Client: The target is a D-Ala-D-Ala carboxypeptidase family metallohydrolase from Butyricimonas, possibly just one domain. The site is a largely helical surface with adjoining loops.

Target sequence: MRLSNNFKLEEFERSNTAGQLGIDNTAPREAIDNLSRLCTLLLQPLRDYYKTKIFINSGYRSPDLNTRIGGTPNSQHLRGQAADIRFTGMDTLPDVLKKYGVSFDQLIIYPTFVHLSYVSVKENRKQIIYK

Starting antibody Fv: VH: QVQLQQSGPELVKPGASVKISCKASGYTFTGYYMSWVKQRPGEGPEWIGRILPSLGVISSTGKFKDKATLTADKSSNTAYIHLSSLTSEDSAVYFCARQLQPYGLDYWGQGTTLTVSS VL: DIQMTQSPASLSASVGEAVTITCRLSENVDYKLAWYQQKQGKSPQLLVYRASTLAEGVPSRFSGSGSGTQFSLKINSLQPEDFGTYYCQHYKNGLYTFGGGTKLEIK

Computed backbone of the complex, before any changes:
Amino acid sequence: MRLSNNFKLEEFERSNTAGQLGIDNTAPREAIDNLSRLCTLLLQPLRDYYKTKIFINSGYRSPDLNTRIGGTPNSQHLRGQAADIRFTGMDTLPDVLKKYGVSFDQLIIYPTFVHLSYVSVKENRKQIIYK
Amino acid sequence: QVQLQQSGPELVKPGASVKISCKASGYTFTGYYMSWVKQRPGEGPEWIGRILPSLGVISSTGKFKDKATLTADKSSNTAYIHLSSLTSEDSAVYFCARQLQPYGLDYWGQGTTLTVSS
Amino acid sequence: DIQMTQSPASLSASVGEAVTITCRLSENVDYKLAWYQQKQGKSPQLLVYRASTLAEGVPSRFSGSGSGTQFSLKINSLQPEDFGTYYCQHYKNGLYTFGGGTKLEIK
Repeated sequence: MRLSNNFKLEEFERSNTAGQLGIDNTAPREAIDNLSRLCTLLLQPLRDYYKTKIFINSGYRSPDLNTRIGGTPNSQHLRGQAADIRFTGMDTLPDVLKKYGVSFDQLIIYPTFVHLSYVSVKENRKQIIYK
Repeated sequence: QVQLQQSGPELVKPGASVKISCKASGYTFTGYYMSWVKQRPGEGPEWIGRILPSLGVISSTGKFKDKATLTADKSSNTAYIHLSSLTSEDSAVYFCARQLQPYGLDYWGQGTTLTVSS
Repeated sequence: DIQMTQSPASLSASVGEAVTITCRLSENVDYKLAWYQQKQGKSPQLLVYRASTLAEGVPSRFSGSGSGTQFSLKINSLQPEDFGTYYCQHYKNGLYTFGGGTKLEIK
């Protein structure tokens, strides 16, 4: 299922851990709707701006998967509202989001990837956290 | 109250260019795609393309890539469509419409009638 | 391109009757289909999105159904304000394409 020009649902459902443990990580309709928002309003615009592939390290997590990996009970990955991503030039992402007034909920900077989330224009916090 | 207010009717000669405006109010302009739709008399709507005013990224159909240029001015909450090299085939009503994320088009402007006449 | 066929092209009905309009597509669009009403001289108005979700302020006599390649809009107990033209529209891959329309006229 294609969510936007450069993003397919399968990229967000993929989990090596789920495969190894026999966990079904198929996103339900509500999570697919949230992933569609994340893709259409945030990831795809950023991909078009940077003109580079954005790799999805982690996307949707089913409740069983999230529990098995020690995720928090309120993780945005449970609802399809977040993705852990990497791409060339991502070190500039905080500045780009600020400069252009991009709507996003949370950006968390890790050494080799970033966590990026989207809820809605009204509820997005525009929060940036460095780890 | 979401409102999209478009500029008034245009009467132009073939070969000219025109710029139609769509001023948005009642919502966060930069957070939503703005689409443009063409409708000729007696025909159904035809989607031209969209712009996300924050990053300025544009998507449009191949049919309109050389005909229409979409821009947005964040300081005035106004989207624009620029139509060039006008012919009689460009005579239509042009609508702006806000995207209901990521679904259909939930709020529409009143439309701008373009008449291209020799 | 995804081909869209709206049926019927026109329809006459009386106030109080129920009508069903269909939209068939050449490709699976999942649930990415919307319905619009357009009265003469007015802009289109969103009725249904995500195949079956009513837009804000739309009366409950409207209902959408279907998925994949076949979709329907049903209007129960037609009212005088329901006469006009109805369009389906898909938004697969961020591209928006409208159907040819169904004109609903008073009998």

Consultant: The structures and binding effects here are a prediction model's presumably reasonable guesses, not measurements. HC and LC mark the antibody's heavy and light chains, each numbered sequentially; residues without a prefix belong to the target.

Client: So if I introduce LC Tyr31→Met + LC Asn93→Asp, does predicted binding go down?

Consultant: No, it holds about steady. LC Tyr31 rests against Arg29 and hydrogen-bonds to Asp33, whereas methionine finds no lasting contact. LC Asp93 stays against Arg2 and adds a salt bridge. Loss and gain may cancel, and the starting design remains the current lead.

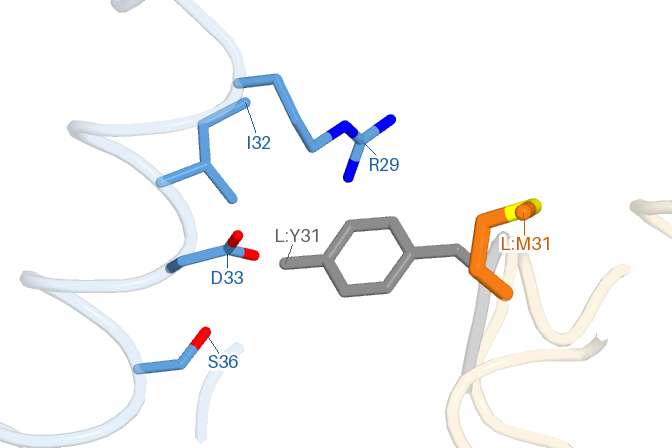
LC Tyr31→Met near Arg29 and Asp33, with the old side chain gray, the new one orange and target residues blue. Only one of the repeated predictions is pictured each time, with dashes for its possible hydrogen bonds; the text goes by what most predictions agree on, which may be fewer bonds.

Client: If the HC Ser54→Gly + HC Val57→Lys variant were made, would it lose grip?

Consultant: Yes, its predicted grip loosens sharply. Originally HC Ser54 touches Val102, and HC Val57 lies against Pro45 and Asp48. The variant cannot be placed reliably, so no new contacts explain the drop.

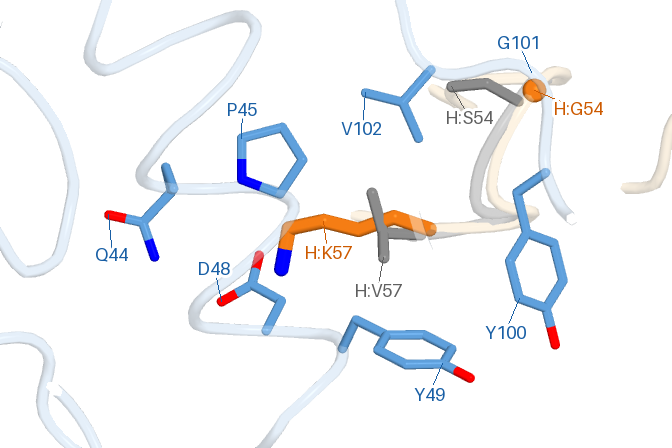
HC Ser54→Gly + HC Val57→Lys laid onto the earlier pose, near Pro45, Asp48 and Val102.

Client: If we introduced HC Tyr33→Phe + LC Asn93→Tyr, should we expect improvement?

Consultant: No, expect a large decline. HC Phe33 keeps Thr40 and Leu41 and reaches Pro45, but lacks the hydroxyl that bonds to Thr40's backbone. LC Tyr93 still touches Arg2, while LC Tyr31 loses its Asp33 bond. The missing hydrogen bonds may be responsible, though neither replacement is isolated.

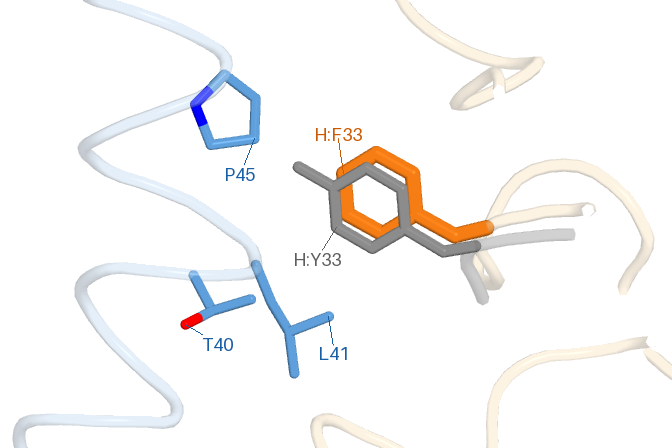
HC Tyr33→Phe beside Thr40, Leu41 and Pro45.

Client: If I introduce HC Gln101→Asp + HC Tyr103→Phe, does binding go down?

Consultant: No, it is predicted to rise. In CDR-H3, HC residue 101 trades Leu41 contact and a Tyr118 hydrogen bond for packing and a salt bridge with Arg37. HC Tyr103 only grazes Asp33 and Arg37, whereas phenylalanine settles against Ser36. LC Asn93 also gains a hydrogen bond to Arg2. Charge pairing and closer packing plausibly help, and this becomes the current lead.

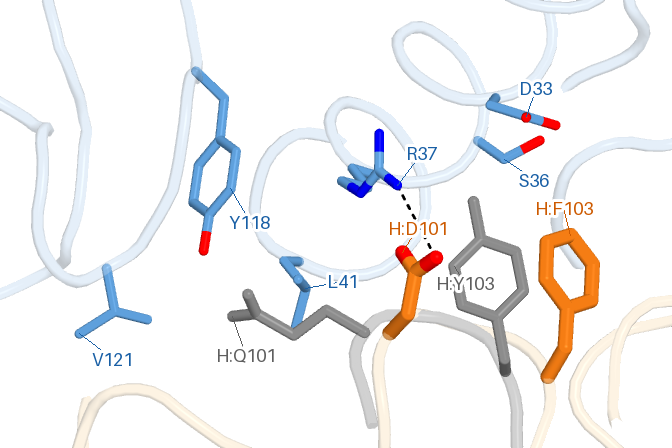
HC Gln101→Asp + HC Tyr103→Phe near Ser36, Arg37 and Tyr118.

Client: Would an HC Val57→Asn + LC Ala51→Glu variant of that lead lose grip?

Consultant: No, its modelled grip tightens. In CDR-H2, HC Val57 simply rests against Pro45, Asp48 and Tyr49; asparagine's amide hydrogen-bonds to Asp48 and Pro45's backbone. In CDR-L2, LC Glu51 forms a salt bridge with Arg29, where alanine has no stable contact. These gains apparently outweigh hydrogen bonds lost by LC Tyr31 and LC Lys32. Both replacements join the current lead.

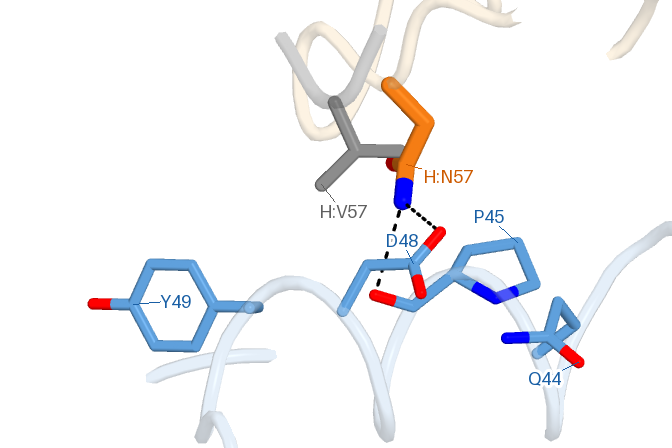
HC Val57→Asn beside Pro45, Asp48 and Tyr49.

Client: Should we expect HC Ser54→His + LC Glu51→Arg to improve the binder?

Consultant: No, expect a steep decline. HC His54 touches Val102 as serine does, but LC Arg51 puts positive charge beside Arg29 in place of the salt bridge. Repulsion is a likely contributor, and histidine's bulk may be another.

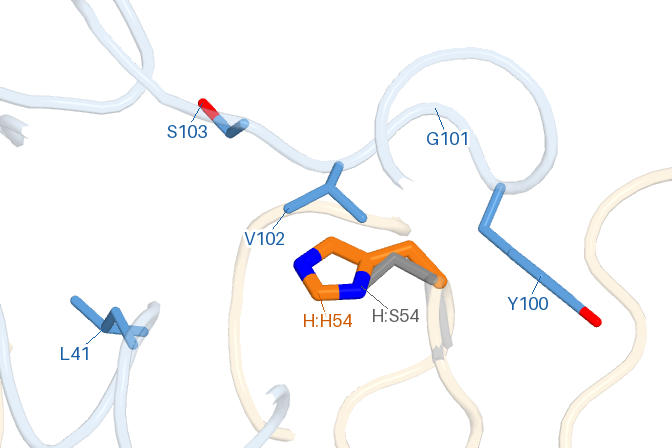
HC Ser54→His near Tyr100, Gly101 and Val102.

Client: So if I introduce LC Tyr91→Asn + LC Lys92→Glu, does binding go down?

Consultant: No, predicted binding barely moves, and the current lead stays. LC Tyr91 only brushes Thr40, and neither LC Lys92 nor the new residues hold a contact. These CDR-L3 positions seem peripheral.

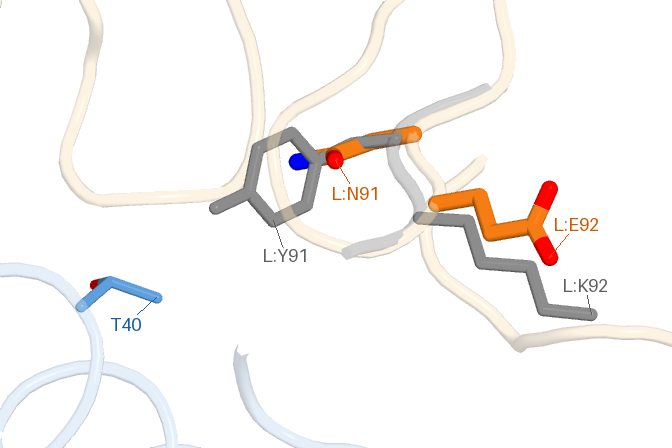
LC Tyr91→Asn + LC Lys92→Glu with Thr40.

Client: If the HC Tyr32→Trp + LC Glu51→Asp variant were made, would it lose grip?

Consultant: Yes, its computed grip loosens. Either ring at HC position 32 lies against Val121, but LC Asp51 scarcely reaches Arg29. Aspartate keeps the charge yet seems too short for the salt bridge. LC Tyr31 also loses Ile32, and a cost from tryptophan remains possible.

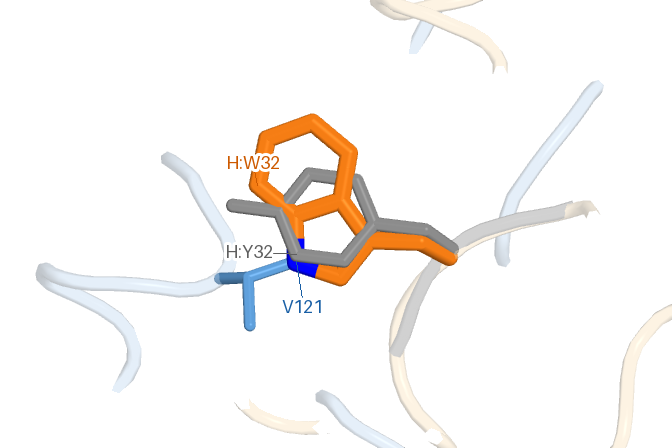
HC Tyr32→Trp beside Val121.

Client: If we introduced LC Asp30→Glu + LC Tyr91→Leu, should we expect improvement?

Consultant: No, expect no meaningful change. Either acid at LC position 30 touches Met1, and LC Leu91 gives up only a glancing contact with Thr40. Neither replacement is kept.

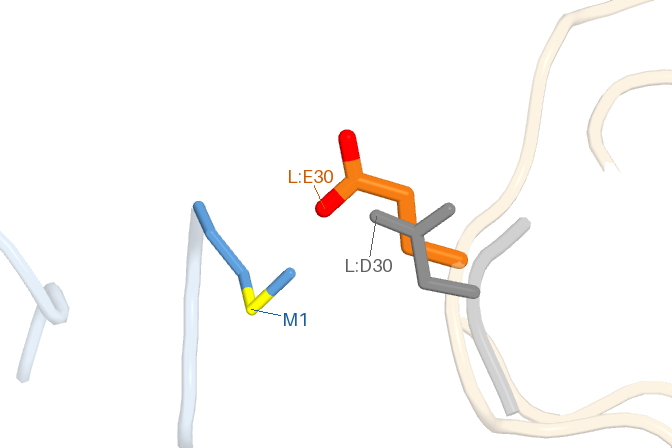
LC Asp30→Glu beside Met1.

Client: If I introduce HC Gln99→Asp + LC Lys32→Arg, does binding go down?

Consultant: No, it is predicted to hold steady. HC Asp99 loses glutamine's faint touch on Thr40. Where LC Lys32 skims Ser36, arginine hydrogen-bonds to it and reaches Leu3, and LC Tyr31 regains its Asp33 bond. The contacts don't explain why this brings no gain, and the current lead stands.

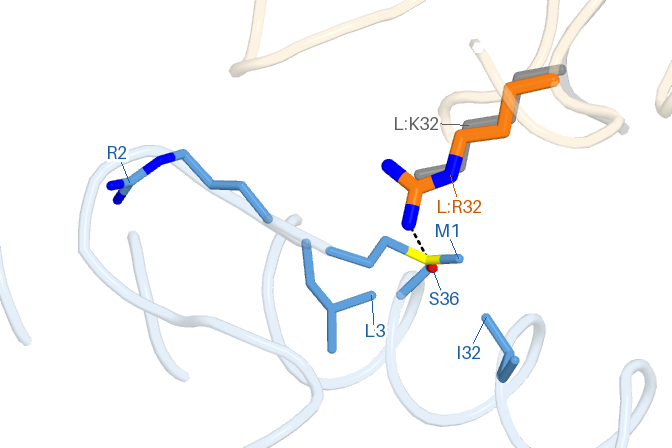
LC Lys32→Arg near Leu3 and Ser36.

Client: Would the HC Ser54→Phe + LC Arg50→Lys variant lose grip?

Consultant: Yes, its predicted grip loosens greatly. Yet HC Phe54 still meets Val102, and LC Lys50 preserves the Asp33 salt bridge. HC Phe103 loses Arg37, but that also happens harmlessly with LC Tyr91→Asn + LC Lys92→Glu. The contacts leave this drop largely unexplained.

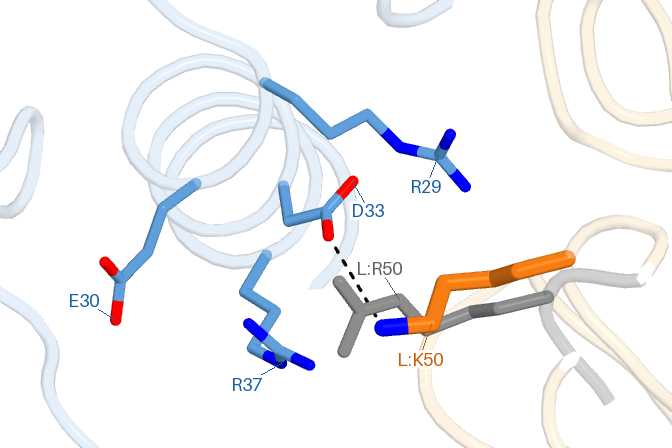
LC Arg50→Lys among Arg29, Asp33 and Arg37.

Client: Should we expect improvement from HC Ser54→Gly + HC Asp101→Ser?

Consultant: No, expect a large decline. HC Gly54 leaves Val102 and only grazes Tyr100, while HC Ser101 touches Leu41 instead of pairing with Arg37. HC Pro102 also loses Thr40. New bonds from HC Thr30 and HC Lys74 to the target's backbone apparently cannot compensate.

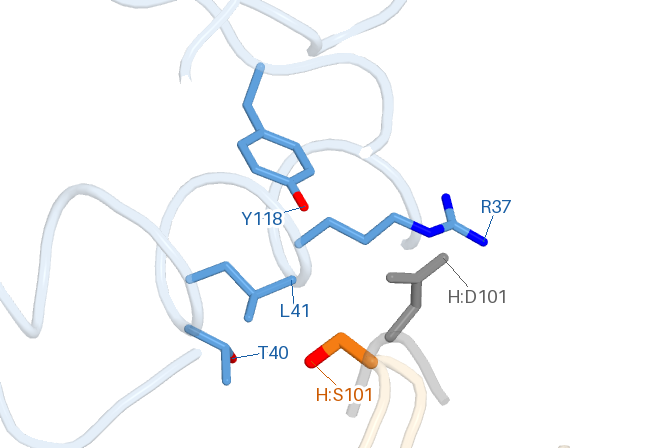
HC Asp101→Ser near Arg37 and Leu41.

Client: So if I introduce HC Ser54→Met + HC Phe103→Leu, does binding go down?

Consultant: Yes, predicted binding drops sharply. HC Met54 retains Val102, but neighbouring HC Leu55 loses Leu46 and Tyr49. HC Leu103 lacks the ring's contacts with Asp33 and Arg37. Poorer packing in either loop could be responsible.

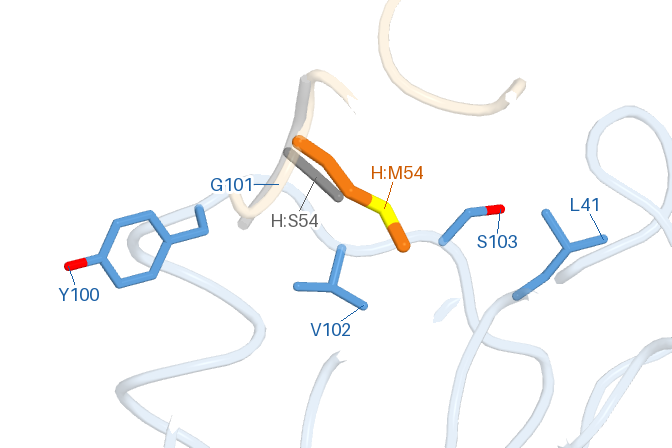
HC Ser54→Met near Tyr100 and Val102.

Client: If the HC Asp101→Glu + LC Asn93→Asp variant were made, would it lose grip?

Consultant: No, its modelled grip stays about the same. HC Glu101 touches Arg37 without the salt bridge, reaches Leu41 and hydrogen-bonds to Tyr118. LC Asp93 adds a salt bridge to the existing Arg2 contact. The exchanges may balance, and the current lead is unchanged.

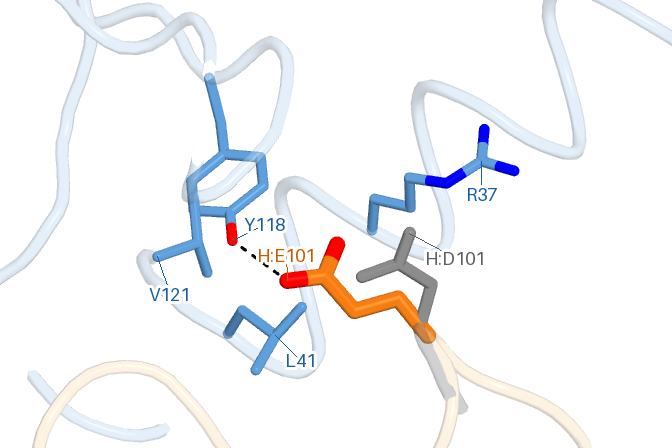
HC Asp101→Glu near Arg37, Leu41 and Tyr118.

Client: Which design comes out best overall?

Consultant: The one with HC Val57→Asn + HC Gln101→Asp + HC Tyr103→Phe + LC Ala51→Glu. It is predicted to be far better than the start, with a confidently modelled interface.

Its sequence: VH: QVQLQQSGPELVKPGASVKISCKASGYTFTGYYMSWVKQRPGEGPEWIGRILPSLGNISSTGKFKDKATLTADKSSNTAYIHLSSLTSEDSAVYFCARQLDPFGLDYWGQGTTLTVSS VL: DIQMTQSPASLSASVGEAVTITCRLSENVDYKLAWYQQKQGKSPQLLVYRESTLAEGVPSRFSGSGSGTQFSLKINSLQPEDFGTYYCQHYKNGLYTFGGGTKLEIK

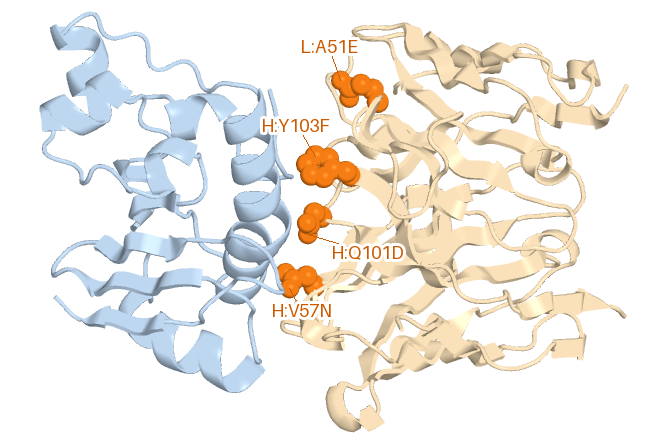
The whole final complex, with the target pale blue, the binder pale orange and side chains that differ from the start as orange spheres.

Client: What does this target want from a binder?

Consultant: The predictions favor complementary charges along its helix: LC Glu51 for Arg29, LC Arg50 for Asp33 and HC Asp101 for Arg37, with the ring of HC Phe103 alongside. Further on, they favor hydrogen bonders, HC Tyr33 at Thr40 and HC Asn57 at Pro45 and Asp48. HC Leu55, never varied, covers the hydrophobic patch around Leu46, Tyr49 and Val102. LC positions 30, 91 and 92 appear tolerant.

They also favor keeping HC Ser54, since every design with glycine or a bulkier residue there fares much worse. They argue against a positive or shorter side chain at LC 51, and against removing the hydroxyl at HC 33, the acid at HC 101 or the ring at HC 103. Because the replacements all come in pairs, each single-position preference remains an inference.